# A three-helix minibinder against a Paeniclostridium sordellii ferritin-like protein

The target was a ferritin-like domain-containing protein from Paeniclostridium sordellii, possibly a single domain of it. The site was a largely helical surface, with nonpolar side chains bordered by charged ones.

Target sequence: MKLYEYIYLANMYIQISKVEMHHLDILGQVITLLGGNPQYRGSYSTNFKPWNRSFVYYGVNICERLYKDLESEYSAIASYKRHIEIIDDDYIRKILQRIILDEKVHIKHFKSAIKKYCN

Starting binder, 69 residues: MNFEVYLEIARAFRSGGHPPDDDVSREIASTARDEALELIAEAARRRREDGTLPSNREEIERILRSLAQ

Co-folded model of the target and the binder:
């Protein structure tokens, strides 16, 4: 892979990650506004300790990563849509619908990268 | 995977930091998203059944504006 292609893909992933972190922050704010208690549900608890590059699935094939990430975006949209159908609050539904628009932009970026680099 | 990881991700974003942006970060964020959505759905269901949760319209509108940039 050429250097400019690597830089393009790295920047794309950084921007997508920033948007996804913003979405998580918003969901936390919604939980708090609703009086919910975002308590631990009995899962493994740590301060980002599992997060480092040695734990990342490291496929040398960027195309495999792009296809997996595209699939993950569709899964995210499906989850938001399922919850919109059961949440009886117009404002919360609008928030989730707006988040879906960002996920659709991410899908466009992943599809464009796959078309360009994975023929 | 758990809410404490979700909080650290949100805090890092709020403070301008950035947690690792690899596949592990995205997997953890996906799990936290689903847990958050389940908590939101449960709270909204309680509101419908007993009407006990307060209105937060203005704060929700601020959230919508932040998403629109």
């Amino acid at each position: 892979m050429k250097l400019y292609e690597y830089i393009y893909l790295a920047n794309m992933y950084i921007q997508i990650s920033k948007v996804e972190m913003h979405h998580l922050d918003i969901l936390g704010q919604v939980i708090t506004l609703l009086g919910g208690n975002p308590q631990y549900r009995g899962s493994y608890s740590t301060n980002f300790k599992p997060w480092n590059r040695s734990f990342v699935y490291y496929g040398v094939n960027i195309c495999e990563r792009l296809y997996k990430d595209l699939e993950s975006e569709y899964s995210a949209i499906a989850s938001y849509k399922r919850h919109i159908e059961i949440i009886d609050d117009d404002y919360i539904r609008k928030i989730l619908q707006r988040i879906i628009l960002d996920e659709k932009v991410h899908i466009k970026h992943f599809k464009s990268a796959i078309k360009k680099y994975c023929n | 995977m758990n809410f404490e990881v979700y909080l650290e991700i949100a805090r890092a974003f709020r403070s301008g930091g950035h947690p690792p942006d690899d596949d592990v970060s995205r997997e953890i964020a996906s799990t936290a998203r689903d847990e958050a959505l389940e908590l939101i759905a449960e709270a909204a269901r309680r509101r419908r059944e007993d009407g006990t949760l307060p209105s937060n319209r203005e704060e929700i509108e601020r959230i919508l504006r932040s998403l629109a940039q």

All structures and outcomes here were computed rather than measured, with binding predicted from a model's scoring of the interface. Each trial made replacements in the baseline, meaning the best design up to that point, and was compared with it.

## The rim and the central helix

Trial 1 combined A44H, L53M and L67A, and predicted affinity was about unchanged. In helix 3, the binder's Leu67 had rested against target Ile26, Arg98 and Ile99, and alanine kept only faint contacts. In helix 2, His44 reached the target's Ile87–Asp89 loop and hydrogen-bonded to the Asp88 backbone, while Met53 only grazed the target. Gains and losses may have cancelled as the binder repositioned.

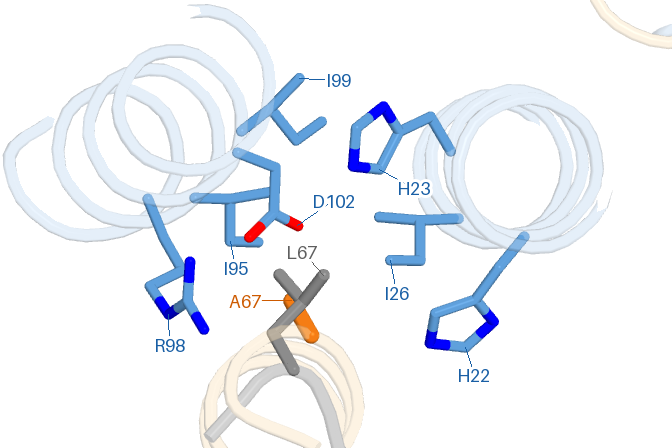
L67A near target Ile26, Arg98 and Ile99, with the old side chain gray, the new one orange and target residues blue. In every panel, a dashed line is a polar contact in that particular model; the text follows the consensus of the predictions, so the two can differ.

Trial 2, with Y6N, S25I, A32M and E61I, was level with the baseline by the score. Asparagine gave up binder Tyr6's hold on target Leu24 and Gly28, and Ile61 found no partner. In an altered pose, binder Ile25 and Met32 reached target Phe48 and Tyr44, respectively, perhaps making up the loss.

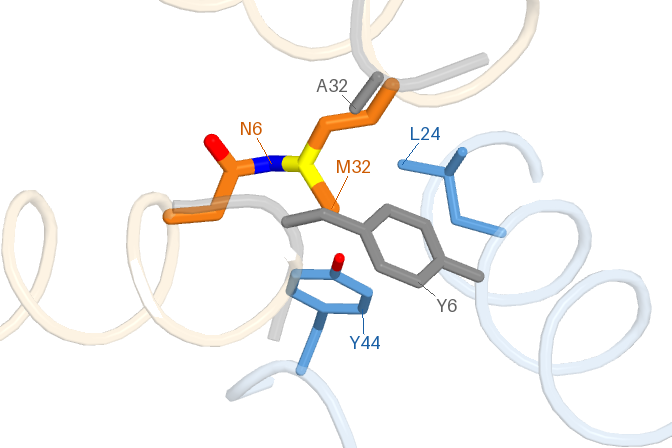
Y6N and A32M with target Leu24 and Tyr44, the old binder superimposed on the new pose.

Trial 3 introduced R26H, L37T and I60N and was predicted to bind far worse. The binder's Arg26 had formed salt bridges with target Glu20, Asp69 and Glu73. Its Leu37 had nestled among target Leu27, Tyr80, His83 and Leu96, and its Ile60 against Tyr91 and Ile95. The variant could not be placed reliably, but making two nonpolar contact residues polar was a plausible cause.

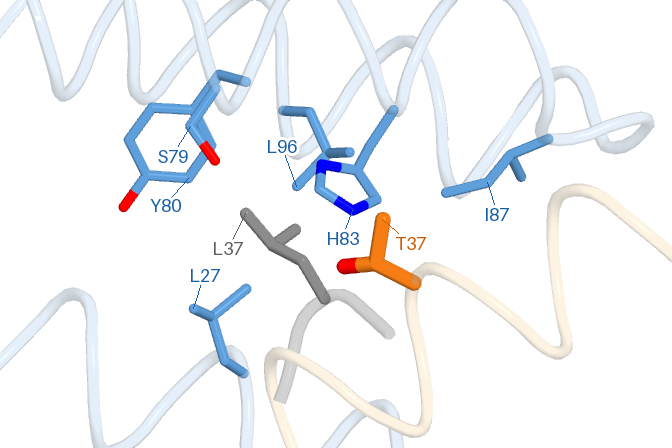
L37T near target Leu27, Tyr80, His83 and Leu96, the variant superimposed on the earlier pose.

In trial 4, I9L and S25A gave higher predicted affinity. Binder position 9 lost its contact with target Trp51, Ala25 brushed target Met21, and binder Ala32 settled against target Leu24. These small changes did not clearly explain the gain, although alanine generally favors a helix more than serine does. This variant became the baseline.

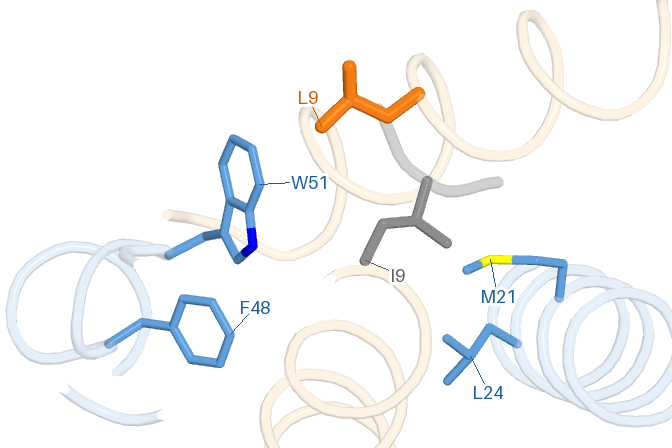
I9L beside target Met21, Leu24, Phe48 and Trp51.

Trial 5 paired R33K with E35R and made a much poorer predicted binder. Binder Arg33 had lain against target Ala76 and Tyr80, whereas Glu35 had no lasting partner. Lysine keeps the charge but lacks arginine's flat guanidinium group, which may have mattered beside an aromatic ring. With no trustworthy pose, the charge reversal at 35 also remained a suspect.

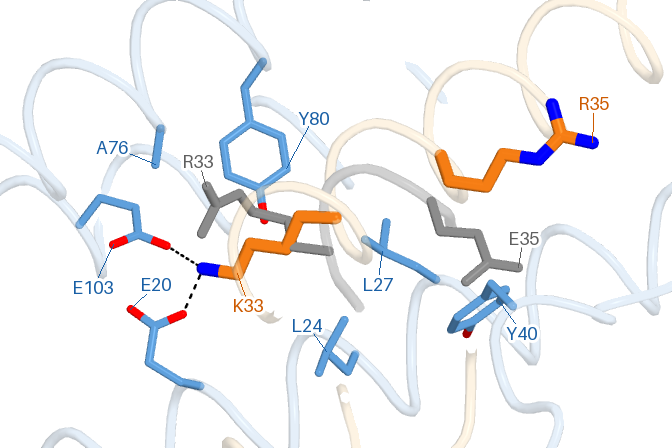
R33K and E35R with target Glu20, Tyr40, Ala76 and Tyr80.

Trial 6 carried E4D, L37V, R48K and S66N, and it badly underperformed in silico. Again the binder's placement was uncertain. Its Glu4 and Ser66 had been marginal contacts, but Arg48 had formed a salt bridge with target Asp88. Valine at 37, though nonpolar, may have been too short to fill leucine's pocket beside target Tyr80.

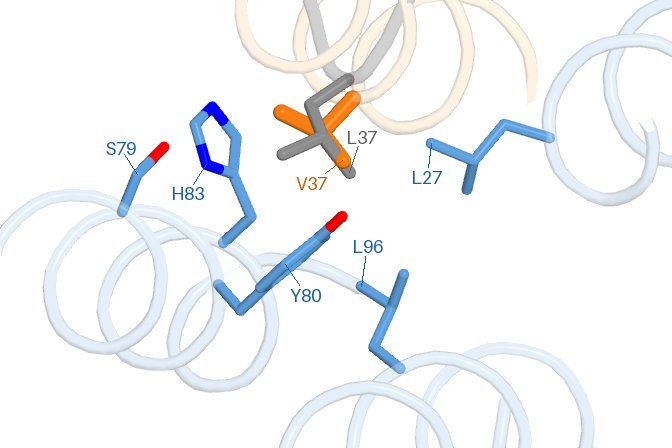
L37V among target Leu27, Ser79, Tyr80, His83 and Leu96.

## The acidic patch and its surroundings

Trial 7 brought together R26L, S30R and N56V, and predicted affinity was far higher. Binder Arg26 had been bridging to target Asp69 and Glu73. In the adjusted pose, Leu26 lay against target Tyr13, Ile16, Ser17 and Glu20. One helical turn along, Arg30 took over the Asp69 salt bridge and touched target Ser72, where the serine had contributed no stable contact. Val56 only skimmed the target.

The binder thus seemed to gain nonpolar packing while keeping a charge pair, though no replacement was tested alone. All three were carried forward.

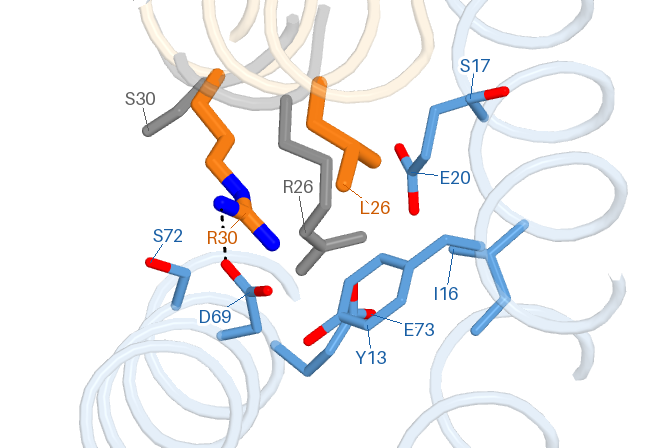
R26L and S30R with target Tyr13, Ile16, Ser17, Glu20, Asp69 and Ser72.

With F3L, D23E and E38P, trial 8 was predicted to bind about as well as the baseline. Binder Leu3 lost most of phenylalanine's contact with target Ile31 and Pro38. The longer Glu23 reached target Arg65 but also approached the like-charged Asp69, possibly a neutral trade. Pro38 in the binder, like the glutamate before it, hardly met target His83.

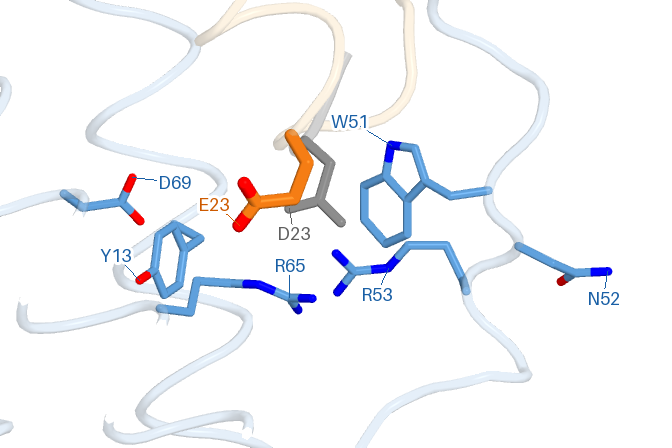
D23E near target Asn52, Arg65 and Asp69.

Trial 9, R33F with R57K, was far inferior by the score. Where binder Arg33 had met target Ala76 and Tyr80, phenylalanine faced Glu20, His23, Leu24 and Leu27, and the binder sat differently. Lys57 hydrogen-bonded to target Tyr91 but lost arginine's salt bridge to Asp89. The new nonpolar contacts apparently did not compensate for what the two arginines had supplied.

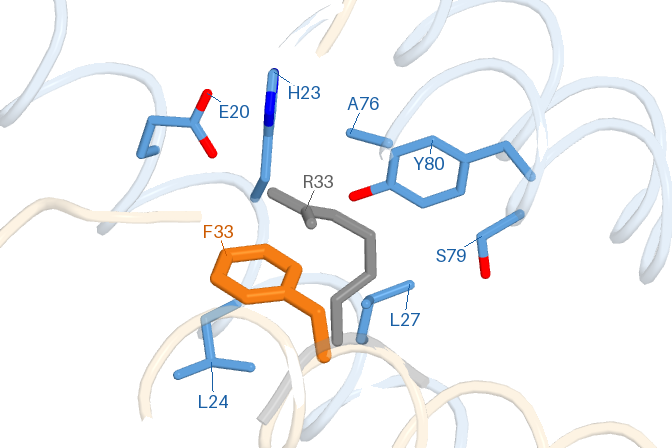
R33F with target Glu20, His23, Leu24, Leu27, Ala76 and Tyr80.

## The loop at the end of helix 2

In trial 10, A44Y and R47W lowered predicted affinity sharply. Binder Tyr44 reached target Ile87, Asp88 and Asp89, which alanine had at most brushed, and hydrogen-bonded to the Asp88 backbone. Trp47 still touched target Leu34 but lost arginine's hydrogen bonds to the Leu33 and Leu34 backbone. Because His44 had made similar contacts in trial 1 with no net penalty, the loss of Arg47 was a reasonable suspect, though tyrosine's bulk could also have contributed.

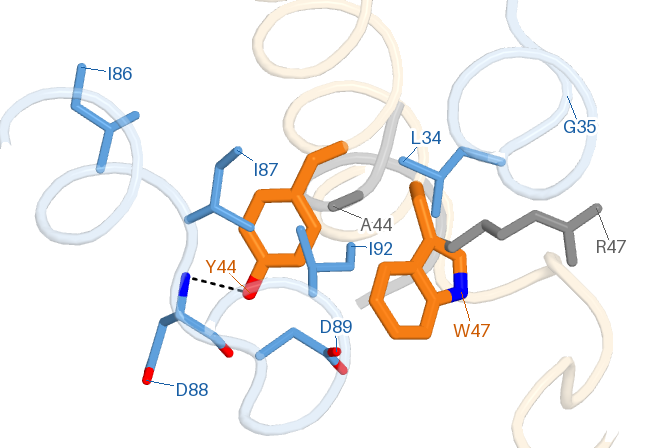
A44Y and R47W beside target Leu34, Ile87, Asp88 and Asp89.

## Helix 3 and the neighboring contacts

Trial 11 combined E4D, I60L, S66E and A68E and outperformed the baseline in silico. Binder Leu60 kept isoleucine's contacts with target Tyr91 and Ile92 and added Val30 and Leu33, suggesting that branching farther from the backbone suited this pocket. Glu66 made hydrogen bonds to target His22 and Gln29 that serine had not, despite lying near Asp25. Glu68 leaned on target Arg98, while Asp4 lost contact with target Gln39. The broader helix 3 interface probably accounted for the gain, and all four replacements entered the baseline.

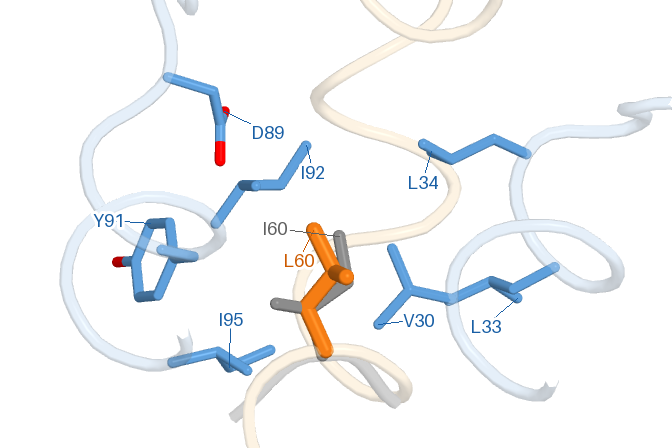
I60L among target Val30, Leu33, Tyr91 and Ile92.

Trial 12 made D4E and Y6D, leaving predicted affinity essentially the same. Neither acid at binder position 4 engaged the target, and Tyr6 had only a light touch on target Met21 to lose. This part of helix 1 appeared to contribute little.

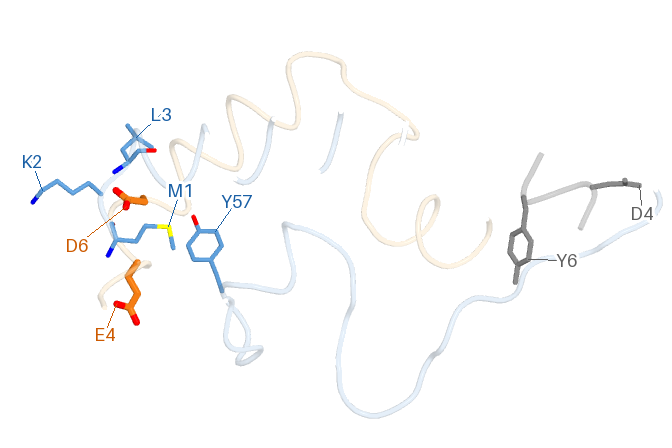
Y6D and D4E with target Met1, Lys2, Leu3 and Tyr57, the old binder superimposed on the new pose.

Trial 13, R33E with L67A, was predicted to bind worse. Binder Arg33 had by now formed a salt bridge with target Glu20. Glutamate hydrogen-bonded to target Tyr80 but put negative charge near Glu20 and Glu103, and binder Arg30 lost its bridge to Asp69. Ala67 kept target Ile26 while losing Ile95, Arg98 and Ile99. Repulsion was a likely contributor, especially as L67A had been part of a neutral trial on the starting design.

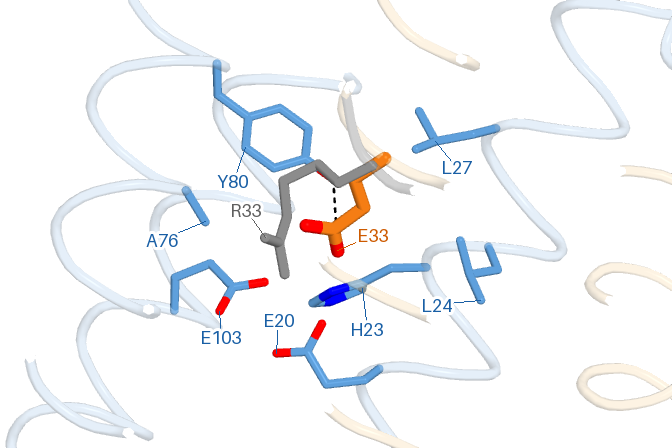
R33E near target Glu20, Ala76, Tyr80 and Glu103.

In trial 14, D21K, A25S, R30Q and L67Q produced a poorer predicted binder. Binder Gln30 hydrogen-bonded to target Ser72 but could not replace the Asp69 salt bridge, and Ser25 lost alanine's contact with target Met21. Gln67 kept most of leucine's neighbors except target Ile99. The pose moved, and Lys21's new contacts with target Tyr57 and Arg65 seemed insufficient compensation.

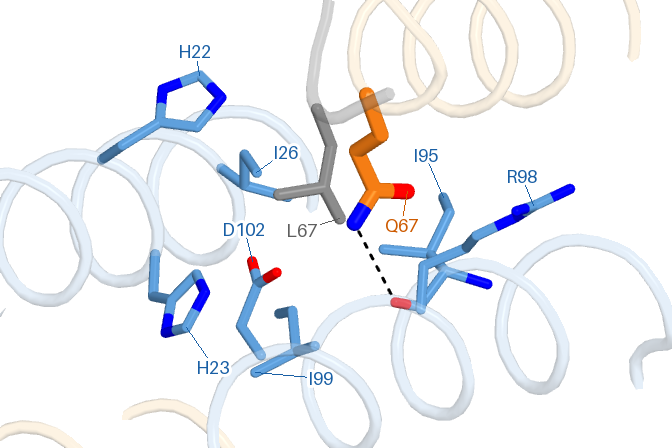
L67Q with target Ile26, Ile95, Arg98 and Ile99.

Trial 15 tried D4E, E8K, A36M and E68S and performed much like the baseline in silico. Binder Met36 extended alanine's contact with target Leu27 to Leu24 and Ile31, while Ser68 largely let go of target Arg98. Positions 4 and 8 stayed off the interface. There was evidently room for methionine, but no net benefit in this combination.

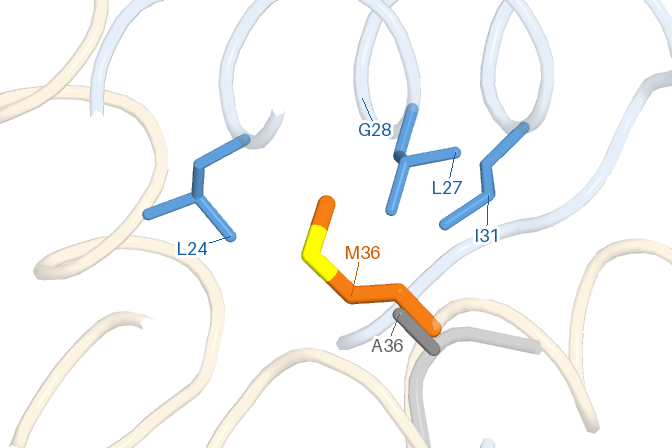
A36M beside target Leu24, Leu27, Gly28 and Ile31.

## The nonpolar center of helices 2 and 3

Predicted affinity was much lower in trial 16, with E8R, A25V, V56T and I63A. Binder Ile63 had fitted among target Ile26, Gln29, Val30 and Ile95, a patch alanine could scarcely reach. Val25 added target Ser17 to its Met21 contact, Thr56 stayed on target Leu33, and Arg8 had no partner. Emptying the space at 63 was the most visible loss.

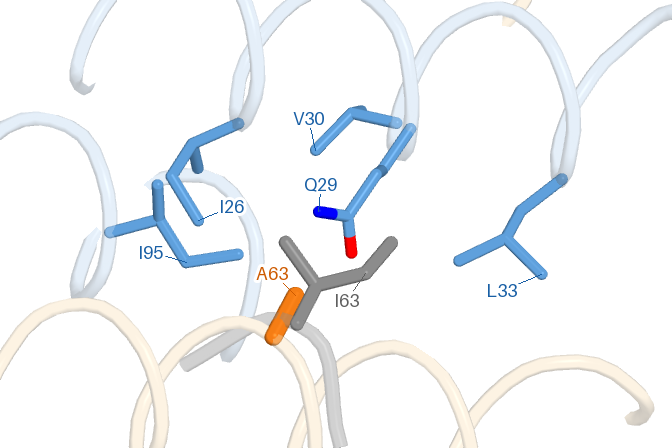
I63A among target Ile26, Gln29, Val30 and Ile95.

Trial 17 combined L37I with I63A and was inferior by the score. Binder Ile37 retained target Tyr80 and His83 but lost Ser79 and Leu96, so equal size did not ensure equal fit. Ala63 again left its patch thinly covered. The drop was smaller than in trial 16, suggesting that the other replacements there had added to the cost.

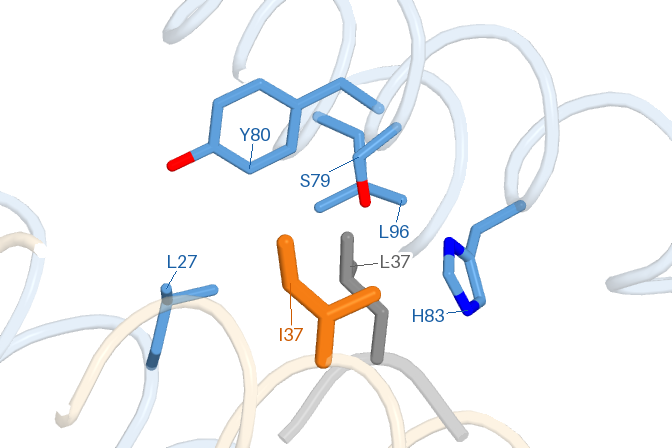
L37I with target Ser79, Tyr80, His83 and Leu96.

Trial 18 introduced R14Y, A25Y, I28R and L37H and was predicted to bind much worse. Binder His37 hydrogen-bonded to target Ser79 but did not reach Leu96, and Tyr25 lost the contact with target Met21. Tyr14 found target Ala10, Asn11 and Ile14, while Arg28 remained marginal. The binder moved and lost the bridge from its Arg30 to target Asp69, so the penalty probably had several sources.

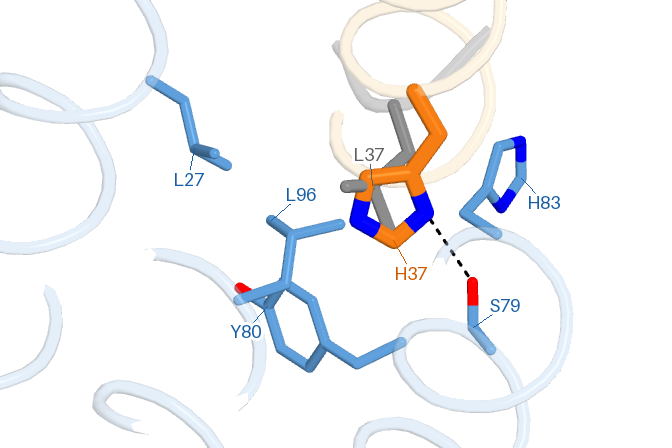
L37H near target Ser79, Tyr80, His83 and Leu96.

With D22I, I63Y and L67N, trial 19 greatly underperformed in silico. Binder Ile22 gained target Ile14 and Trp51 but lost a backbone hydrogen bond to Ser17. Tyr63 lay against target Gln29 and Leu33, leaving Ile26, Val30 and Ile95, and Asn67 lost all of leucine's contacts. In this changed pose, helix 3 appeared to have given up much of its nonpolar footing.

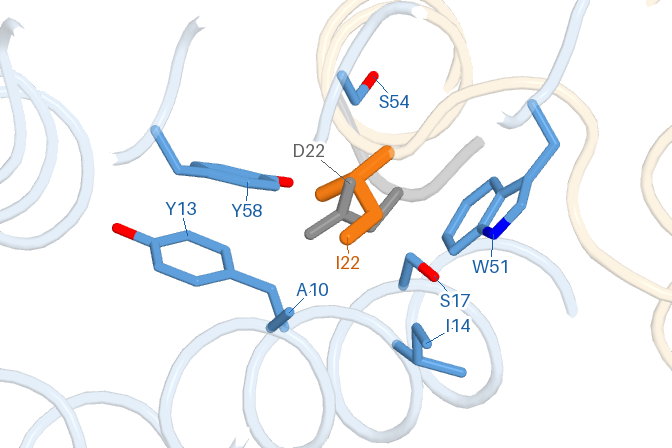
D22I beside target Tyr13, Ile14, Ser17 and Trp51.

## The complex and what the target wanted

The best design came from trial 11. It carried E4D, I9L, S25A, R26L, S30R, N56V, I60L, S66E and A68E, and was predicted to bind far better than the start, with a confidently modelled interface.

Its sequence: MNFDVYLELARAFRSGGHPPDDDVALEIARTARDEALELIAEAARRRREDGTLPSVREELERILRELEQ

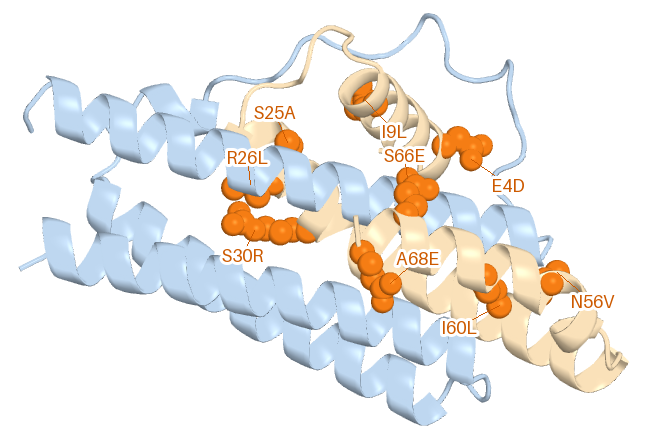
The whole complex, with the target pale blue, the binder pale orange and side chains that differ from the start as orange spheres.

Because replacements came in groups, the preferences at single positions remained inferences. The predictions favored an interface carried by helices 2 and 3, with well-fitted aliphatic side chains on the binder. These were Leu26 against target Tyr13, Leu37 between Tyr80 and Leu96, Leu60 by Val30 and Tyr91, and Ile63 between Ile26 and Ile95. Leu67 extended that surface, though the evidence for it was weaker, and Ala25 sat against target Met21.

Around this center, the predictions favored binder arginines at 30 for target Asp69, at 33 for Glu20 and Tyr80, at 47 for the Leu33–Leu34 backbone, and at 48 for Asp88. Glutamate at 66 suited target His22 and Gln29. Binder positions 4 and 6 appeared tolerant.

The changes to avoid, according to the predictions, were shortening or reshaping binder Leu37, putting alanine or tyrosine at 63, and replacing Arg33, even with lysine. Aromatic replacements that gained contacts while displacing existing salt bridges or hydrogen bonds were also disfavored.